A lone tryptophan stood out in the binding site of the target, a UspA domain-containing protein from Actinomycetes. It lay between a helix bearing arginine and histidine and a hydrophobic strand near the end of the chain.

Target sequence: MSASIIVGLDGSEASGRAADAAADAARRHDLRLVLACVVPWSPYSFSTAEENERRTIDKEREARSARERVLDPALARLSAAGDLQIDGVVRHGHPAETLVSLAREHDAAWITVGRIGQSRVRTLLFGSTPSSLIQLSPVPVLVVP

Starting minibinder, 63 residues: MELYLNLDDGAQFTLTIDDDGNVTIHAKYKDGTTKHYSLDDDDDDDDDDPDIKEAKSFIKLII

Folding the sequences together gives this model.
């Protein structure tokens, strides 16, 4: 099975340029591309039953929004030529830790992200902590401006 | 573009790739020592360093 490249998407133009760069490399070297949207999430904190129900609804709504607004358009755009093995995933969690986990799961050759400071999208907050990704990643991290 | 590598010996390399494709490596070693390498198409730099050789292989994949 071919090694992969993980791309962190957050809806910013920089993350889109990061995906383009990773796709070009994947085509040249016959690598699989995995697009990942990470919705920041704390999976704990007990509160009232009403608060927990609202958190669950918000979690599902945020994941659906990330898939519809960010992931699916990127997949459609990058799949158009039909010459690329590409998948997309939406995850909840800490962005840097989640991207590292995906890199291990997919046997990634490296992780690609856009330069931080570009996005204020509430449902996708990745890109604000690339220093954590750089410190944690067991594989190279490519940052695309 | 910048490429960040965490090496097994505790060194961290930052590779800067400019718009013309020129690559500079900023190596920071565990003891706090830093070194800079300029990677043009020449192989005149010290290529015996396994860390530099690994960095070059990733540059070829990305560029």
């Amino acid at each position: 099975m071919s090694a992969s490249i993980i791309v962190g998407l957050d809806g910013s133009e920089a993350s889109g340029r990061a995906a383009d760069a990773a796709a070009d490399a994947a085509r040249r070297h016959d690598l699989r591309l995995v697009l990942a949207c990470v919705v920041p999430w704390s999976p704990y904190s007990f509160s009232t039953a009403e608060e927990n129900e609202r958190r669950t609804i918000d979690k599902e709504r945020e994941a659906r929004s990330a898939r519809e607004r960010v992931l699916d358009p990127a997949l459609a755009r990058l799949s158009a030529a039909g010459d690329l093995q590409i998948d997309g995933v939406v995850r909840h969690g800490h962005p840097a830790e989640t991207l590292v986990s995906l890199a291990r799961e997919h046997d990634a050759a490296w992780i690609t992200v856009g330069r931080i400071g570009q996005s204020r999208v509430r449902t996708l907050l990745f890109g604000s902590t690339p220093s954590s990704l750089i410190q944690l990643s067991p594989v190279p991290v490519l940052v695309v401006p | 573009m910048e490429l960040y590598l965490n090496l097994d010996d505790g060194a961290q390399f930052t590779l800067t790739i400019d718009d013309d494709g020129n690559v500079t490596i900023h190596a920071k070693y565990k003891d706090g020592t830093t070194k800079h390498y300029s990677l043009d198409d020449d192989d005149d730099d010290d290529d015996d360093d396994p860390d530099i050789k690994e960095a070059k292989s990733f540059i070829k994949l990305i560029i």

All structures and binding outcomes here were computed, with no affinity measurements behind them.

The binder's first strand paired with that target strand, Glu2 and Tyr4 forming backbone hydrogen bonds to target Val143 and Val141. The end of the binder's helix rested against target Arg28, His29, Trp110, Pro140 and Leu142. Each trial altered the best binder so far, called the parent sequence, and only improvements were carried forward.

## Trial 1: I62A

Once I62A was introduced, the design became a weaker binder in the prediction. Near the end of the binder's helix, Ile62 had packed against target Trp110 and Leu142 and made a backbone hydrogen bond to Arg28. Alanine kept only the Trp110 contact. Although binder Phe58 now reached Trp110 too, a methyl group was probably too small to cover this hydrophobic patch.

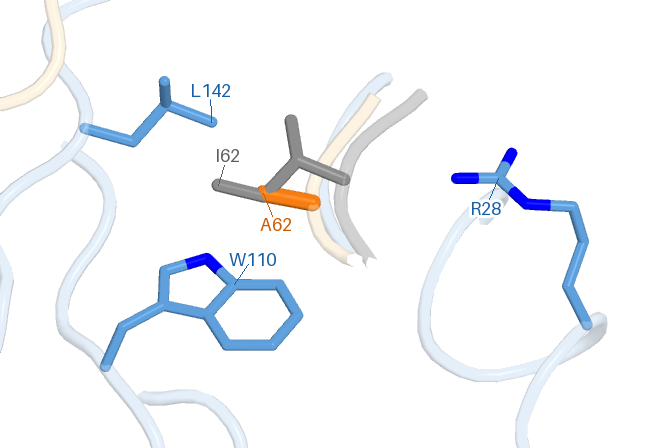
I62A beside target Arg28, Trp110 and Leu142, with the old side chain gray, the new one orange and target residues blue. Each close-up shows one of several predicted models, with close polar atoms joined by dashes; the text follows the consensus of the predictions, so the two can differ.

## Trial 2: L61H

Per the model, L61H probably lowered affinity for the target. Leu61, on the binder's helix, had lain against target His29 and Trp110. Histidine stayed with His29 but lost Trp110 and a backbone hydrogen bond to Arg28. Binder Ile62 also left Leu142, while Phe58 gained Trp110. The more polar imidazole seemed a poorer partner for the tryptophan.

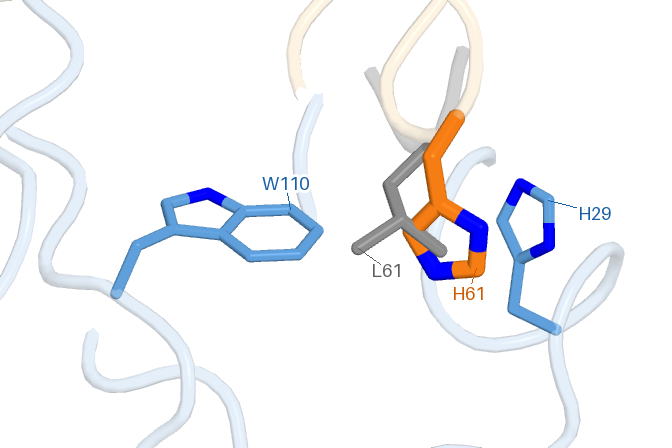
L61H beside target His29 and Trp110.

## Trial 3: S57R

For S57R, the model expected binding to rise, and the replacement joined the parent sequence. Neither residue at this helix position touched the target steadily, but neighboring Phe58 gained contact with target Trp110. Arginine favors helices more than serine does, so the benefit may have been indirect.

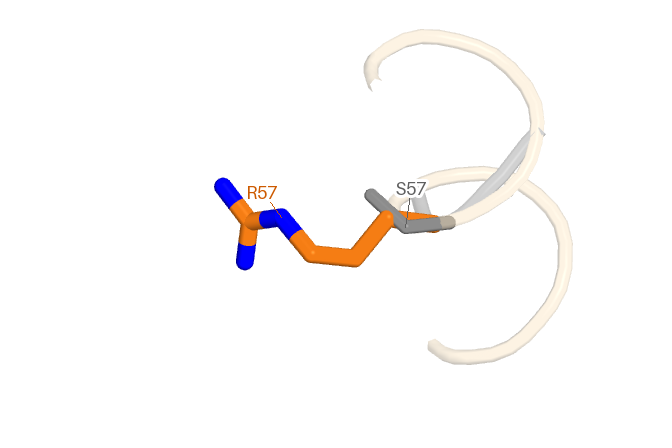
S57R, with no target residue close enough to draw.

## Trial 4: L3M+I62E

Once L3M+I62E was in the sequence, predicted affinity was far lower. Binder Leu3, on the first strand, had touched target Pro140 and Leu142, and Ile62 had covered Trp110 and Leu142. The variant could not be placed reliably on the target. Burying a carboxylate in that patch would be costly, but this trial alone could not separate the replacements.

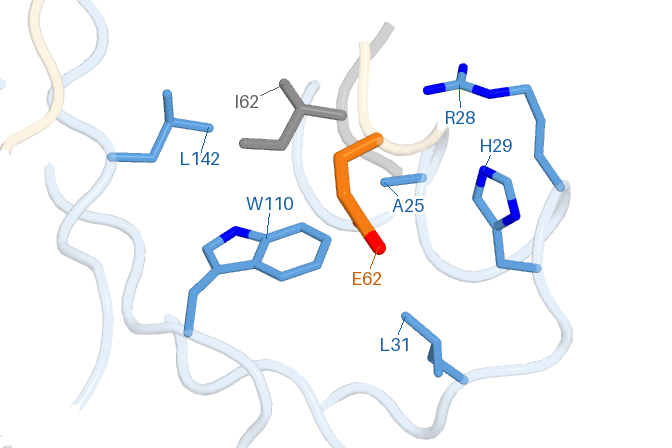
I62E, laid onto the parent's pose, among target Ala25, Arg28, His29, Leu31, Trp110 and Leu142.

## Trial 5: I63Q

With I63Q, binding was expected to stay level with the parent sequence. The binder's last residue formed a hydrogen bond to target Arg28 through its backbone, which glutamine did as well as isoleucine. The side chain appeared to matter little, and Ile63 stayed.

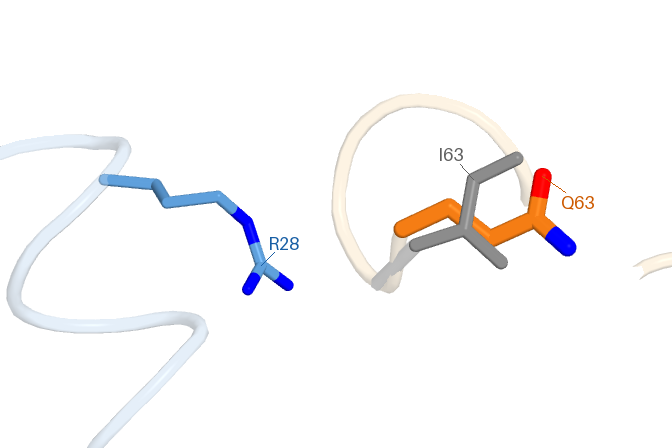
I63Q beside target Arg28.

## Trial 6: L3M

With L3M alone, the modelled binder became neither tighter nor weaker. Methionine kept leucine's contacts with target Pro140 and Leu142 and added Trp110, while binder Asn6 gained a hydrogen bond to the backbone of target Ser137. These additions brought no net benefit, so Leu3 stayed. The result also pointed to I62E as the likely cause of the loss in trial 4.

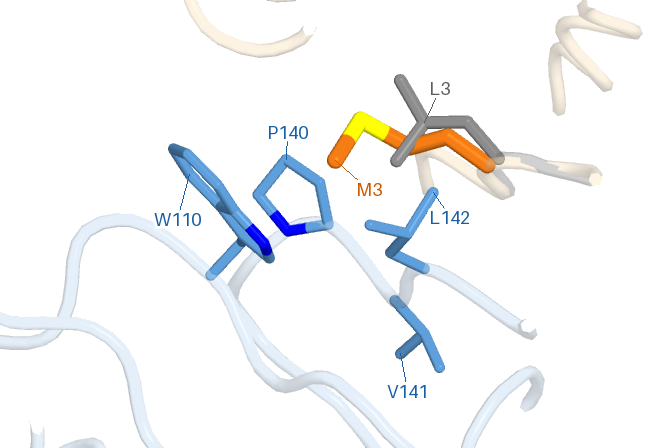
L3M beside target Trp110, Pro140, Val141 and Leu142.

## Trial 7: M1L

According to the model, M1L probably lowered affinity sharply. At the start of the binder's strand, both side chains rested on target Leu142 and Val144, and binder Asn6 even gained the Ser137 hydrogen bond. The contacts did not explain the loss, though methionine's longer, unbranched chain may have fitted this surface better.

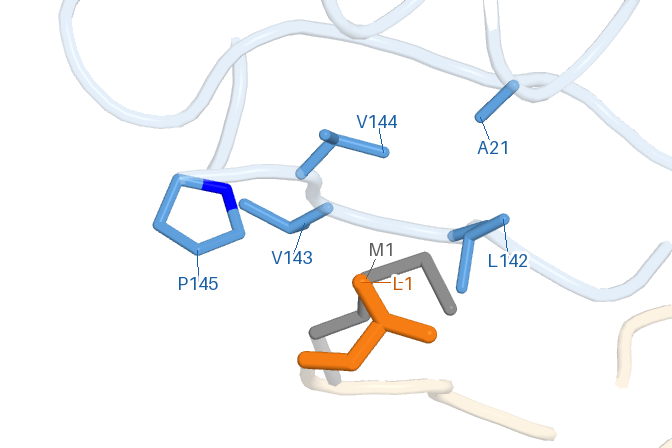
M1L beside target Ala21, Leu142, Val143, Val144 and Pro145.

## Trial 8: N6Q+F58Y

For N6Q+F58Y, the model expected binding to fall steeply. Asn6, on the binder's first strand, had hydrogen-bonded to the backbone of target Ile134, whereas the longer glutamine found no lasting partner. On the helix, Tyr58 kept phenylalanine's contact with target Pro140 but lost Trp110. Either replacement, or both, could have been responsible.

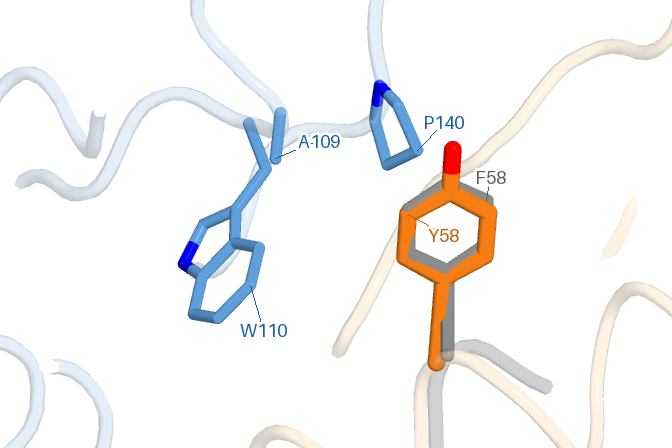
F58Y beside target Ala109, Trp110 and Pro140.

## Trial 9: F58L

Once F58L was in the sequence, computed affinity was higher, and the replacement was kept. Leucine held on to target Pro140 and gave up Trp110, and binder Ile63 lost its hydrogen bond to Arg28. In exchange, binder Met1 reached target Pro145, Asn6 bonded to the Ser137 backbone, and Gln12, on the binder's second strand, bonded to the Ile134 backbone. A smaller side chain on the helix may have let the strands settle more closely.

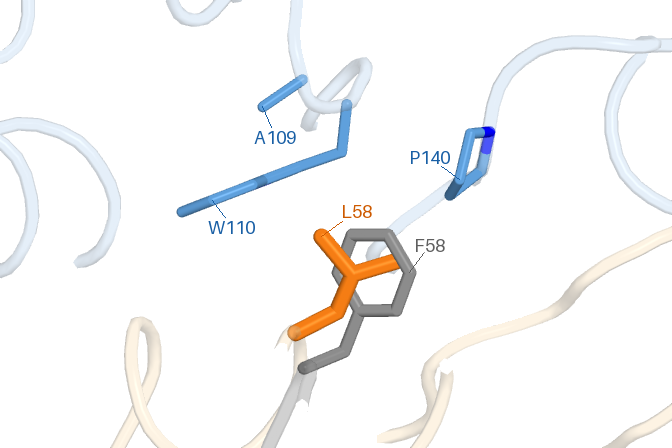
F58L beside target Ala109, Trp110 and Pro140.

## Trial 10: L5I+D48N

With L5I+D48N, binding was expected to increase relative to the parent sequence, and both replacements were carried forward. Binder Ile5 lay on target Pro140 as leucine had, loop position 48 made no steady contact either way, and binder Glu2 lost its salt bridge to target Arg115. The contacts therefore left the gain unexplained. Isoleucine suits strands, and asparagine removes a charge from a very acidic loop, but neither was tested alone.

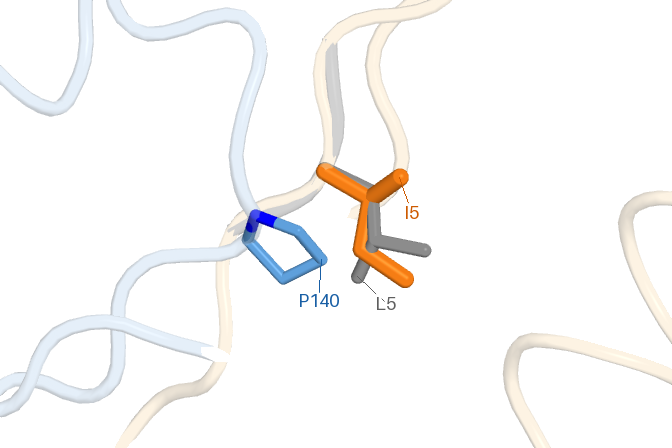
L5I beside target Pro140.

## Trial 11: D47K

Once D47K was introduced, the binder was predicted to be neither tighter nor weaker. Neither aspartate nor lysine engaged the target from this loop position, which probably explained why even a charge reversal made little difference.

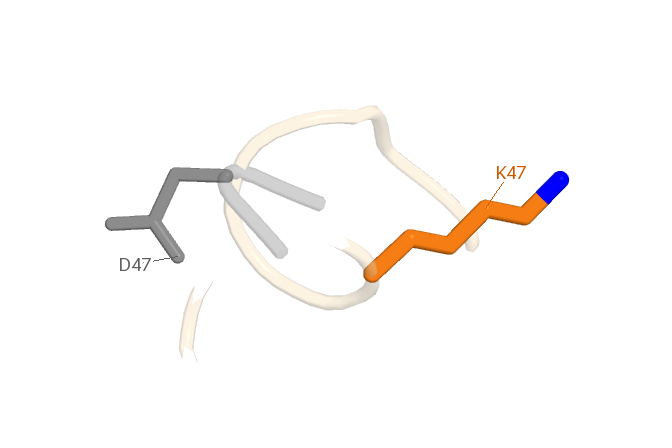
D47K, with the old binder laid onto the new pose and no target residue close enough to draw.

## Trial 12: Y4E

Per the model, Y4E probably cut affinity greatly. Binder Tyr4 had covered target Ile134 and Val143 while its backbone paired with Val141. With glutamate, no dependable binding arrangement emerged. Trading an aromatic ring for a charge on this nonpolar surface likely undermined the strand pairing.

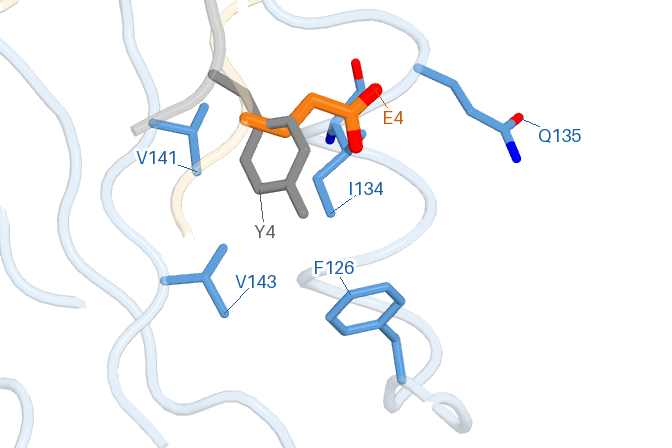
Y4E, laid onto the parent's pose, among target Phe126, Ile134, Gln135, Val141 and Val143.

## Trial 13: K53R+I63V

For K53R+I63V, the model expected binding to hold. Binder position 53, on the helix, had no stable target contact with either residue, and position 63 only grazed target Arg28 before and after. Both replacements were conservative and peripheral, with apparently little to disturb.

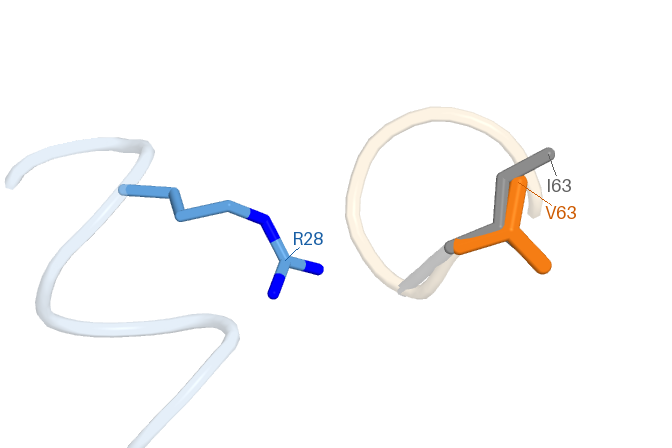
I63V beside target Arg28.

## Trial 14: I62Y

With I62Y in the sequence, predicted affinity was much lower. Tyrosine still touched target Trp110 but lost isoleucine's Leu142 contact and backbone hydrogen bond to Arg28, and binder Leu58 came away from target Pro140. Where alanine had seemed too small, tyrosine seemed bulky enough to unseat the helix.

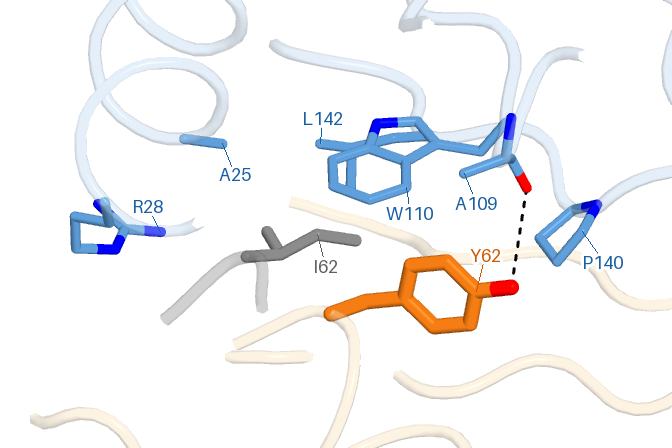
I62Y among target Ala25, Arg28, Ala109, Trp110, Pro140 and Leu142.

## Trial 15: L61Y

Binding of the L61Y variant was expected to stay level with the parent sequence. Like leucine, tyrosine lay against target His29 and Trp110 and made a backbone hydrogen bond to His29. Set beside the histidine result, this suggested that position 61 needed enough nonpolar surface to reach the tryptophan, whether aliphatic or aromatic.

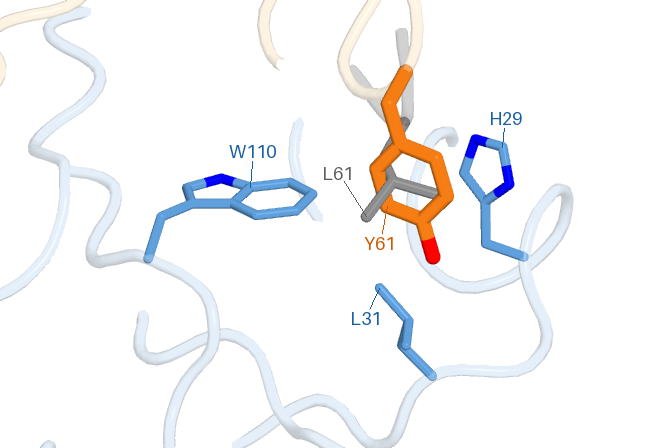
L61Y beside target His29, Leu31 and Trp110.

## Trial 16: L58Y

Once L58Y was introduced, the modelled binder became weaker. Tyrosine added target Trp110 to leucine's Pro140 contact, but binder Gln12 lost its hydrogen bond to target Ile134. As with phenylalanine, a ring here may have gained local packing at the expense of the strands' fit.

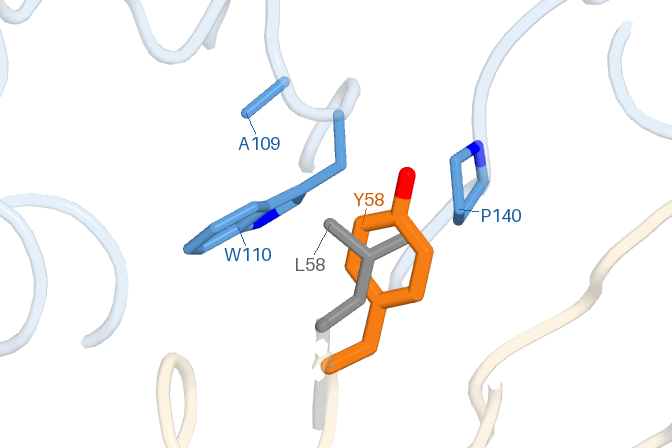
L58Y beside target Ala109, Trp110 and Pro140.

## Trial 17: I62V

Per the model, I62V probably did not alter affinity. Valine preserved the contacts with target Trp110 and Leu142 and the hydrogen bond to Arg28, and binder Ile63 regained its own backbone bond to Arg28. A slightly shorter branched side chain seemed sufficient, but offered no reason to replace Ile62.

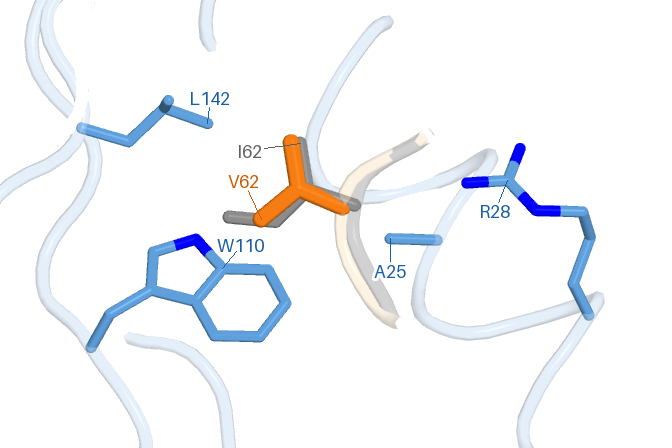
I62V beside target Ala25, Arg28, Trp110 and Leu142.

## The resulting design

The best design carried L5I+D48N+S57R+F58L and was predicted to bind far better than the starting one.

Final sequence: MELYINLDDGAQFTLTIDDDGNVTIHAKYKDGTTKHYSLDDDDDDDDNDPDIKEAKRLIKLII

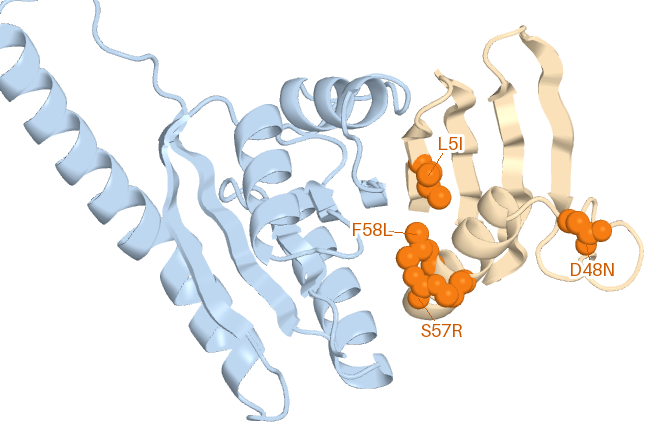
The final complex, with the target pale blue, the binder pale orange and the side chains that differ from the start as orange spheres.

The predictions favored a binder strand paired with target Val141 and Val143. Along it, they preferred methionine to leucine at position 1, over target Leu142 and Val144, and accepted either at position 3. The best design also kept aromatic Tyr4 against target Ile134 and Val143, a branched hydrophobic residue at position 5 on Pro140, and the amides of Asn6 and Gln12 bonded to the target's backbone.

On the binder's helix, they favored arginine over serine at 57, leucine at 58 against target Pro140, leucine or tyrosine at 61 against His29 and Trp110, and isoleucine or valine at 62 across Trp110 and Leu142. Binder positions 47, 53 and 63 tolerated the replacements tried. The choices to avoid, by these predictions, were leucine at 1, glutamate at 4, aromatic rings at 58, histidine at 61, and a tiny, bulky or acidic side chain at 62.